# Reading the interface between a minibinder and RecR

A surface that mixes oily side chains, exposed backbone and scattered charges poses an awkward chemical problem: a binder has to cover the nonpolar parts without cutting polar groups off from water or a suitable partner. This site on the bacterial recombination protein RecR is such a surface, with a stretch rich in proline and glycine beside a helix bearing both hydrophobic and charged residues.

The target sequence is: MCNILTHEDPCALCADPRRQDDLLCVVEESLDVGAIERTTRYPGRYHVLGHVLSPLDGIGPDELNLAQLLTRVKEGTIREVIVATNPTVEGEATAAYIARLLKPLNVIVSRIATGLPVGGDLEYADEVTMARSLEGRREL

The starting design, a helical minibinder of 74 residues, is: NHHVIKFLEKFLEKFLKSLKKIKKDSIKTIIILTKIMFNALVLVNKILKKYNISKKTRYKILDKYWLLYKKIIA

This is the structural model for those sequences.
């Protein structure tokens, strides 16, 4: 099960046999699924966490519902887990935690890239976005 | 109130140094260390709140050490 709270009755994404079942995208909230689906570029399935690690909100490892994620990966069908939590300190910490838990399970764990918005001006990027864009530089 | 912040940051620095020394060779260890770090940050936040440190400042401190923890387990 994808753990999606949908605006539609039954989760059509979980029922779609054409979805790649070896590719799993982990998101914070059900609304993030819509954002990714609108790209029309993602062919895999989803796992919705519902939370991120947050000392301020009292959300620790026990609250993250990772048992289900670990079980899905251990069942041996998942080749890659894409961690698509928001690029906040909490989202990044949650991503690192998930990656460390999954690495012994012989799957590729990847993190969504962050960078400057398409069509945007460099001058208006905030400090964190600019730093991440420079860190993510690539050779031409 | 800058004194309590300085004290708690020194505590967190020592704490992270200790966690860094622990061998991280199992899922169980990563879960335990993350629970320990989480609980340390919850305690730090509770103390800062008791000393009337603003939410903005508490977030900044917690985010700093949560990010450092992320680097340790990466």
């Amino acid at each position: 099960m994808c753990n999606i709270l949908t605006h539609e009755d039954p989760c059509a994404l979980c029922a779609d046999p054409r979805r790649q079942d070896d590719l799993l995208c982990v998101v914070e909230e059900s609304l993030d699924v819509g954002a990714i689906e609108r790209t029309t570029r993602y062919p895999g399935r989803y796992h919705v966490l519902g939370h991120v690690l947050s000392p301020l909100d009292g959300i620790g490892p026990d609250e993250l519902n990772l048992a289900q994620l670990l079980t899905r990966v251990k069942e041996g069908t998942i080749r890659e887990v894409i961690v698509a939590t928001n690029p906040t300190v909490e989202g990044e910490a949650t991503a690192a935690y998930i990656a460390r838990l999954l690495k012994p399970l012989n799957v590729i764990v990847s993190r969504i890239a962050t960078g400057l918005p398409v069509g945007g001006d460099l001058e208006y990027a905030d400090e964190v976005t600019m730093a991440r864009s420079l860190e993510g530089r690539r050779e031409l | 109130n800058h004194h309590v912040i300085k004290f708690l940051e020194k505590f967190l620095e020592k704490f992270l140094k200790s966690l860094k020394k622990i061998k991280k060779d199992s899922i169980k260890t990563i879960i335990i260390l993350t629970k320990i770090m989480f609980n340390a940050l919850v305690l730090v936040n509770k103390i800062l709140k008791k000393y009337n440190i603003s939410k903005k400042t508490r977030y900044k401190i917690l985010d700093k050490y949560w990010l450092l923890y992320k680097k340790i387990i990466a």

Every structure and outcome here reflects a computer model's view of the interface, and none comes from an experiment. Each variant is made from the best design so far and compared with it, and edits always refer to the binder.

## The middle of helices 2 and 3

Thr34, on the binder's second helix, rests against the target's Pro61 and Tyr97. What does T34F do?

The variant scores below the starting design and is set aside. The calculation cannot place it reliably on the target, so there are no new contacts to interpret. A rigid ring may be hard to fit in the space threonine occupies.

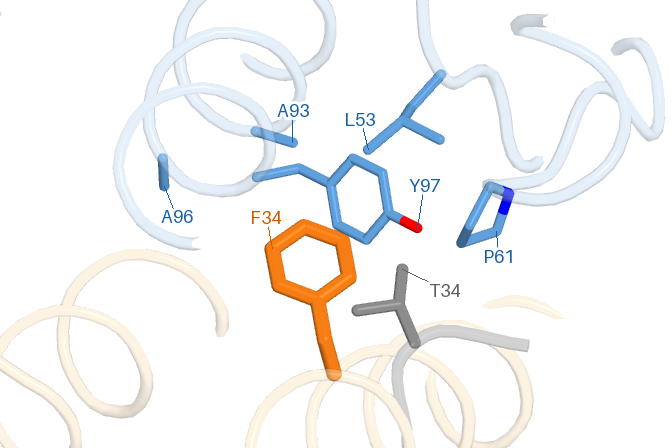
T34F is shown near target Leu53, Pro61 and Tyr97, with the old side chain gray, the new one orange and the target's residues blue. Only one of the repeated predictions is pictured each time, with dashes for its possible hydrogen bonds; the discussion ignores those that don't recur across predictions.

On the binder's third helix, Tyr59 touches the target's Leu56. How does Y59K fare?

Predicted binding is greatly improved, and the edit is carried forward. Lysine still meets Leu56 and adds a salt bridge to target Glu90, probably the main benefit, since its carbon chain and charged tip each find a partner. Binder Lys55 and Leu62 also gain contacts with target Leu56 and Pro55, respectively, although binder Lys70 loses its salt bridge to target Glu92.

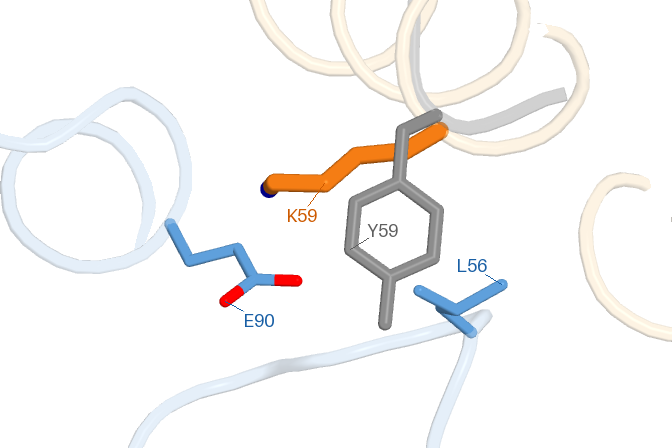
Y59K is shown with target Leu56 and Glu90.

One turn along, binder Asp63 touches target Val89 and lies close to the like charge of target Glu90. What follows from D63W?

The calculation strongly disfavors it. Tryptophan removes the like-charge pairing and reaches target Pro55, Val89, Glu90 and Ala93, but binder Trp66 loses Pro55 and binder Lys35 loses target Pro61. The large ring may displace its neighbors, or aspartate may contribute something its contacts do not reveal.

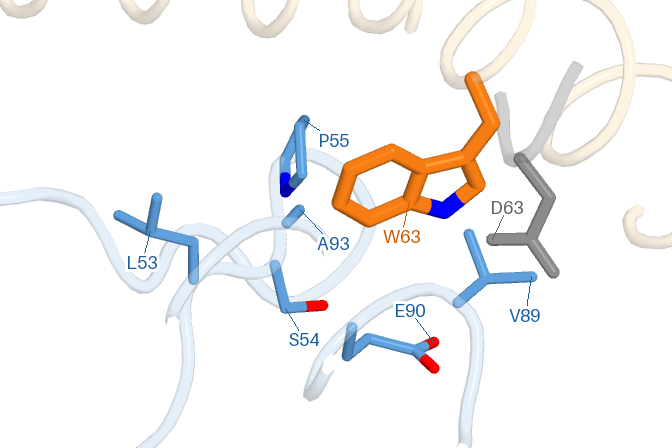
D63W appears among target Pro55, Val89, Glu90 and Ala93.

In helix 2, binder Lys35 touches target Pro61 and forms a salt bridge with target Asp62, while binder Val42 meets target Pro55. What happens with K35F and V42M together?

Predicted binding is reduced. Phenylalanine lies against Pro61 and Asp62, and methionine reaches target Gly58 as well as Pro55. Trading a salt bridge for an oily ring beside a carboxylate is a plausible cost, though neither edit is tested alone.

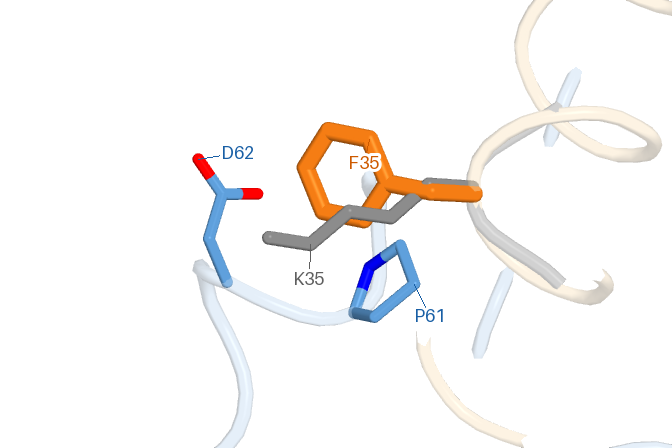
K35F is shown beside target Pro61 and Asp62.

## The binder's loop and tail

Binder Lys24, in the loop before helix 2, makes a backbone hydrogen bond to target Arg100, and the binder's terminal Ala74 has no lasting target contact. How do K24Q and A74Q compare?

This variant scores above the best design so far, and both edits are kept. Gln24 retains the backbone bond and adds another hydrogen bond to Arg100, while Gln74 only grazes target Ala96. A neutral amide plausibly suits an arginine neighbor better than a positive lysine does, but the gain can only be assigned to the pair.

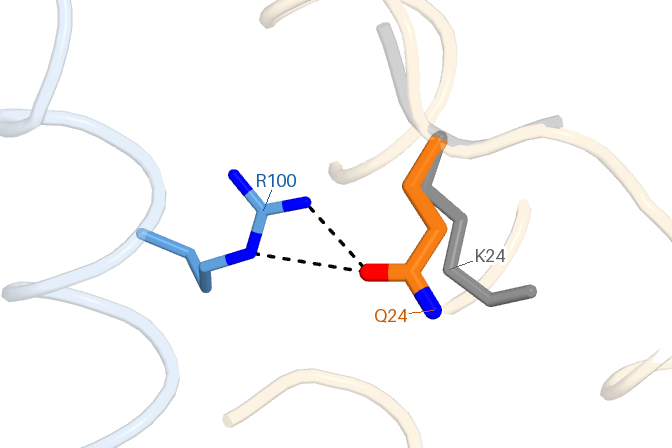
K24Q is shown with target Arg100.

## Around the target's proline and glycine stretch

Binder Thr34 still sits against target Pro61 and Tyr97. What is the effect of T34M?

Predicted binding is essentially unchanged, so threonine stays. Methionine keeps both contacts and reaches target Leu53, but binder Gln24 loses its added hydrogen bond and binder Lys59 its salt bridge. Gains and losses may cancel, and a flexible chain seems easier to accommodate here than a ring.

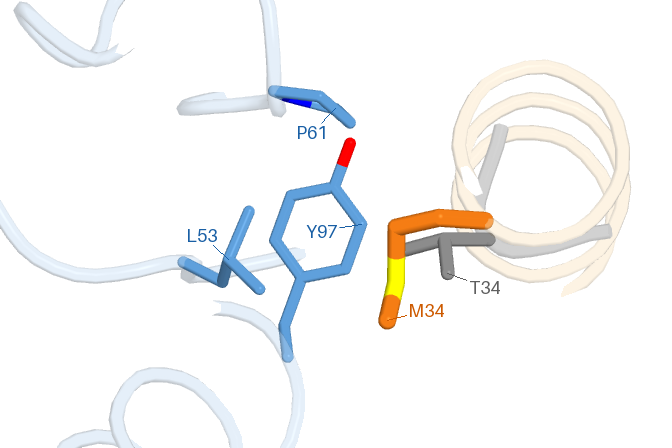
T34M appears with target Leu53, Pro61 and Tyr97.

Binder Leu62, in helix 3, leans on target Pro55 and Leu56. Does moving its branch point with L62I matter?

The two designs score about level, and leucine is retained. Isoleucine holds Pro55 but lets go of Leu56, which suggests that this particular contact contributes little.

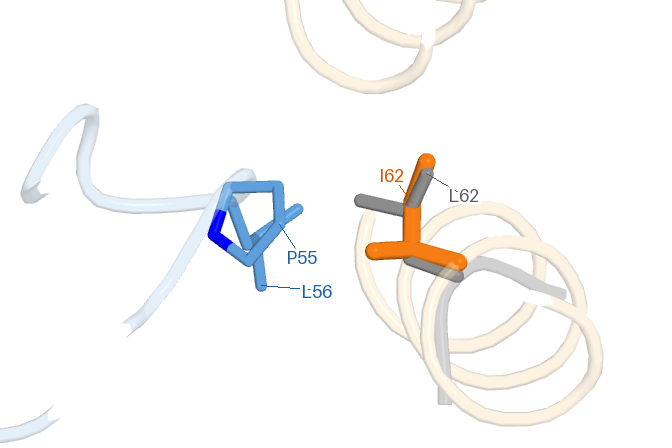
L62I is shown beside target Pro55 and Leu56.

Binder Trp66 spreads from helix 3 across target Leu53, Pro55, Glu90 and Ala93. What does W66A do?

The calculation has no clear preference, and the edit is not kept. Alanine merely brushes target Val89. Meanwhile binder Phe38 leaves target Gly58, Ile59 and Gly60 for Leu53, and binder Val42 and Asn45 gain contacts. This rearrangement may compensate for the missing ring, so a broad footprint need not make a residue essential.

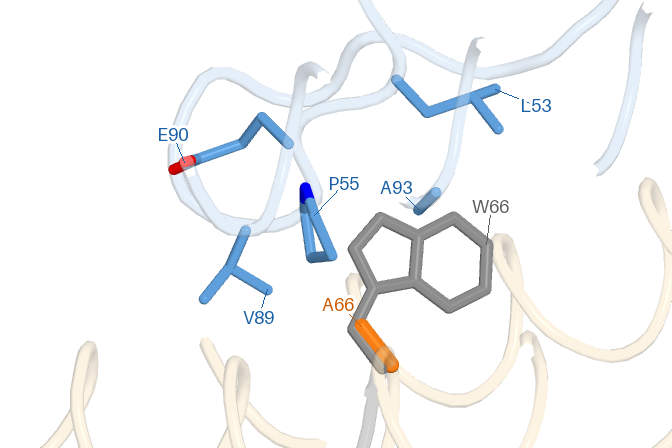
W66A appears with target Leu53, Pro55, Val89, Glu90 and Ala93.

From helix 2, binder Phe38 covers target Pro55 and the run from Gly58 to Pro61. How does F38I fare?

It scores below the best design so far. Isoleucine reaches only Pro55 and Gly60, and binder Val42 and Leu62 both lose touch with Pro55. Glycines leave the backbone exposed, and a flat ring probably covers that surface better than a short, branched chain.

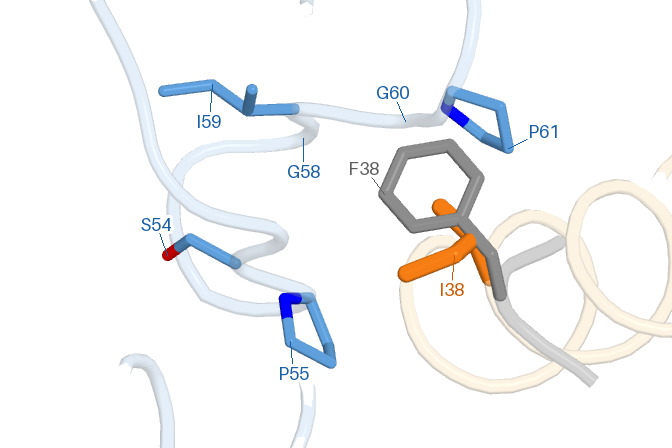
F38I is shown against target Pro55, Gly58, Ile59, Gly60 and Pro61.

Earlier in the same helix, binder Ile31 contacts target Leu101. What comes of I31Y?

Predicted binding stays about the same, and isoleucine remains. Tyrosine instead meets target Pro61 and Asp62 and hydrogen bonds to the latter, while binder Lys35 loses Pro61. One set of contacts appears to be exchanged for another of similar worth.

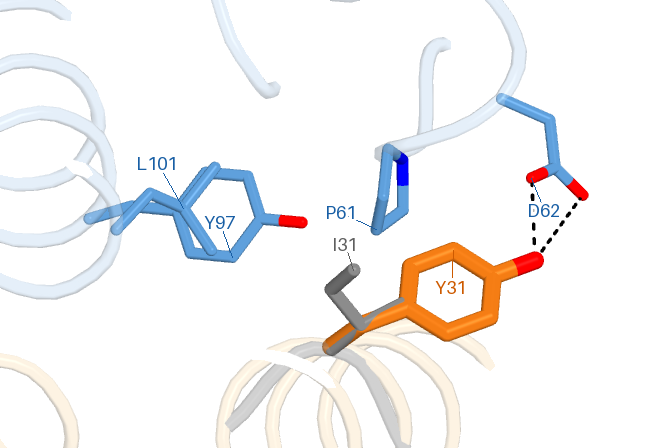
I31Y appears with target Pro61, Asp62, Tyr97 and Leu101.

## The end of helix 3

Binder Ile73 nestles against target Ala96, Tyr97 and Arg100, with a backbone hydrogen bond to the arginine. What happens when I73E puts an acid there?

Predicted binding is sharply reduced. Glutamate keeps the contact and backbone bond with Arg100 but forms no salt bridge, and it leaves Ala96 and Tyr97. Binder Gln24 also loses its backbone bond to Arg100. Despite the nearby positive charge, this spot seems to call for a nonpolar side chain.

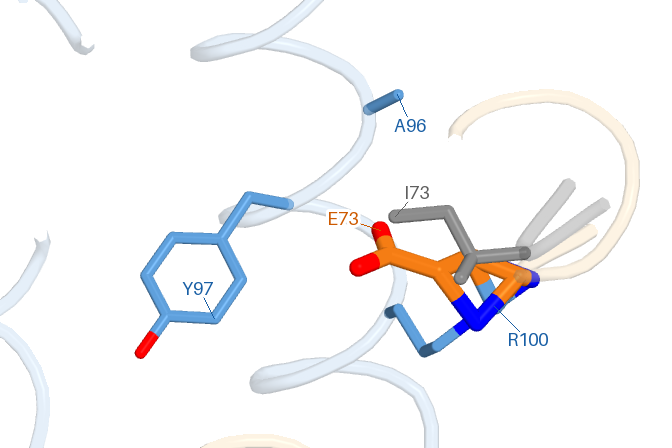
I73E is shown with target Ala96, Tyr97 and Arg100.

And if I73K puts the opposite charge in place of that isoleucine, beside target Ala96, Tyr97 and Arg100?

The variant scores far below the best design so far. Lysine touches only Arg100, and the backbone bonds from binder positions 24 and 73 both disappear. Since either charge is costly, the loss of hydrophobic packing is the likely common cause.

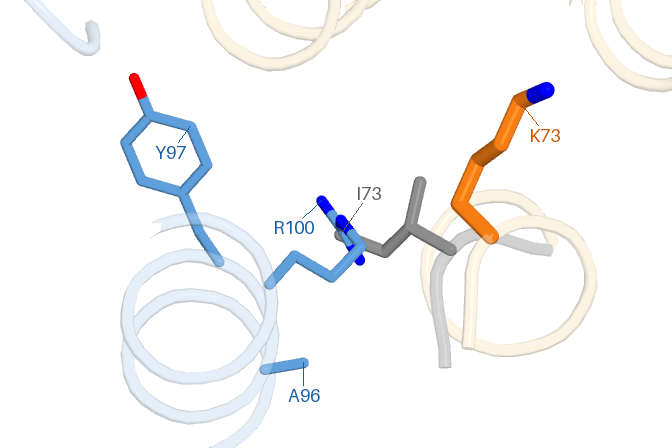
I73K is shown with target Ala96, Tyr97 and Arg100.

## Across the two-helix face

Binder Phe38 lies over target Pro55 and Gly58 through Pro61. What does adding a hydroxyl with F38Y change?

The calculation favors neither residue, so phenylalanine stays. Tyrosine covers the same target residues and adds a hydrogen bond to the backbone of Gly58. Set beside F38I, this suggests that the ring is what matters, while the new bond may only repay the cost of taking the hydroxyl out of water.

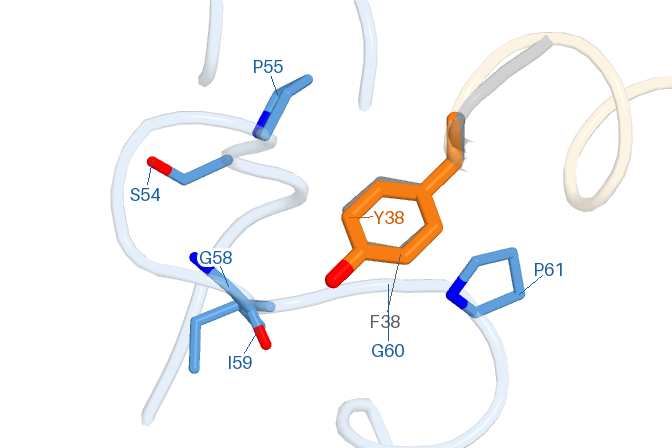
F38Y appears against target Pro55, Gly58, Ile59, Gly60 and Pro61.

Binder Asn1 makes no persistent target contact, and binder Asp63 sits by target Val89 and Glu90. How do N1A and D63S perform together?

The pair is disfavored by the calculation. Serine keeps the Val89 contact and removes the like charge, yet binder Lys59 loses its salt bridge to Glu90 and binder Trp66 also parts from that residue. Aspartate might help position Lys59, although an effect of N1A cannot be excluded.

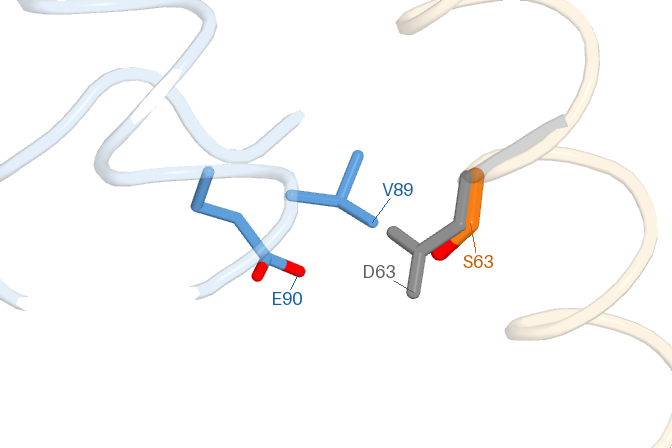
D63S is shown beside target Val89 and Glu90.

In helix 2, binder Ile30 touches target Tyr97, Arg100 and Leu101, while binder Phe38 covers the proline and glycine stretch. What results from I30H with F38I?

A large reduction in predicted binding follows. Histidine loses Leu101, and the new isoleucine meets only target Leu53 and Gly60. F38I is already disfavored alone, so the steeper fall suggests an added cost from placing a polar ring among largely hydrophobic neighbors.

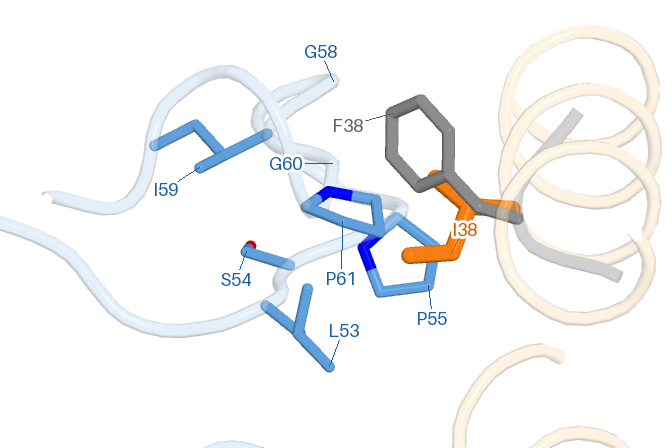
F38I appears with target Leu53, Pro55, Gly60 and Pro61.

Binder Ile27, near the start of helix 2, rests on target Pro104, and binder Asp63 adjoins target Val89 and Glu90. Where does a variant with I27E and D63I stand?

It scores far below the best design so far. Glutamate forms salt bridges with target Arg100 and Lys103 but leaves Pro104, while isoleucine keeps Val89. Binder Gln24 loses its backbone bond, and binder Ile30 and Trp66 lose target Tyr97 and Pro55, respectively. The new charge pairs may pull the binder out of register, but the two edits cannot be separated.

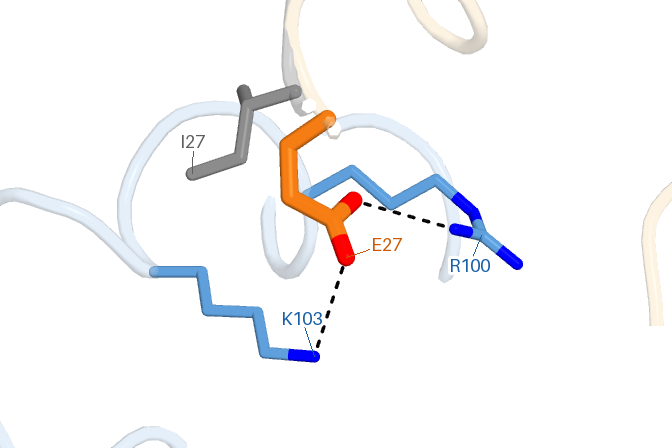
I27E is shown with target Arg100 and Lys103, with the old binder laid onto the new pose.

## Along helix 3

Binder Lys70 lies along target Glu92, Ala93 and Ala96. What does K70F do?

Predicted binding is improved, and the edit is carried forward. Phenylalanine gives up Glu92, keeps both alanines and reaches target Leu53 and Tyr97. Binder Leu67 gains target Val89, although binder Val42 and Trp66 shed some contacts. Lysine has already lost its original salt bridge, and a hydrophobic side chain probably suits this mostly nonpolar patch better.

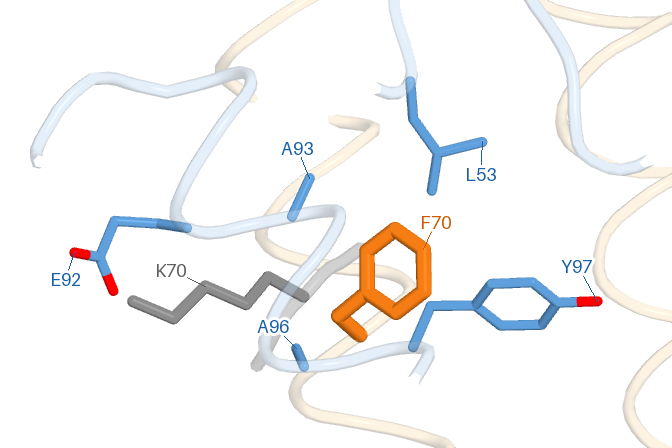
K70F appears among target Leu53, Glu92, Ala93, Ala96 and Tyr97.

Binder Lys59 touches target Leu56 and pairs with target Glu90. How does K59R compare?

It leaves predicted binding about where it is, and lysine stays. Arginine makes the same contact and the same salt bridge, so either long, positive side chain appears to serve.

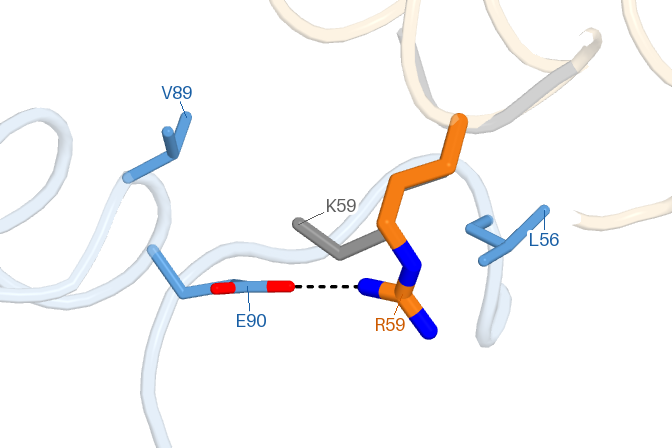
K59R is shown with target Leu56, Val89 and Glu90.

Binder Phe70 contacts target Leu53, Ala93, Ala96 and Tyr97. What is the effect of F70L?

The variant scores on a par with the best design so far and is not adopted. Leucine retains Ala93 and Tyr97, while binder Gln24 loses its backbone bond to target Arg100. Nonpolar character seems to count for more at this position than aromaticity.

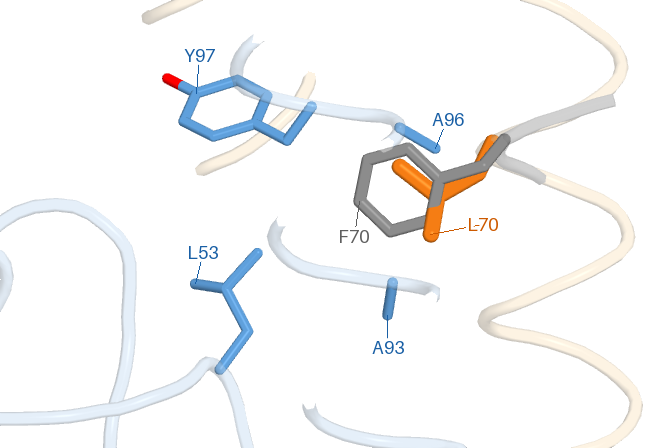
F70L appears with target Leu53, Ala93, Ala96 and Tyr97.

## The whole interface

The best design overall carries K24Q, Y59K, K70F and A74Q. It scores far above the starting design, and its interface is predicted with confidence.

Its sequence is: NHHVIKFLEKFLEKFLKSLKKIKQDSIKTIIILTKIMFNALVLVNKILKKYNISKKTRKKILDKYWLLYFKIIQ

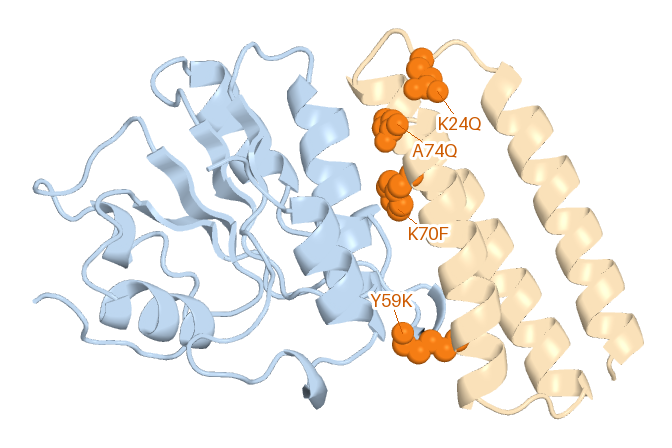
The final complex shows the target in pale blue and the binder in pale orange, with side chains that differ from the start as orange spheres.

The predictions favor a hydrophobic binder face with polar partners at its edges. Binder position 38 does best with a flat aromatic ring, phenylalanine or tyrosine, over the target's proline and glycine stretch. Position 70 suits phenylalanine or leucine against target Ala93 and Tyr97, and position 73 strongly prefers isoleucine to either charge. At one edge, lysine or arginine at position 59 pairs with target Glu90. At the other, glutamine at position 24 hydrogen bonds to target Arg100, though its benefit is seen only together with binder Gln74. Binder positions 31, 62 and 66 each tolerate the replacement tried.

The calculations argue against phenylalanine at binder position 34, isoleucine at 38 and a charge at 73. Paired edits suggest, less firmly, keeping binder Ile27 and Ile30 nonpolar and preserving the salt bridge from binder Lys35 to target Asp62. Every variant that replaces binder Asp63 scores lower, although only D63W tests that position alone, so the predictions favor leaving this aspartate in place despite the like charge beside it.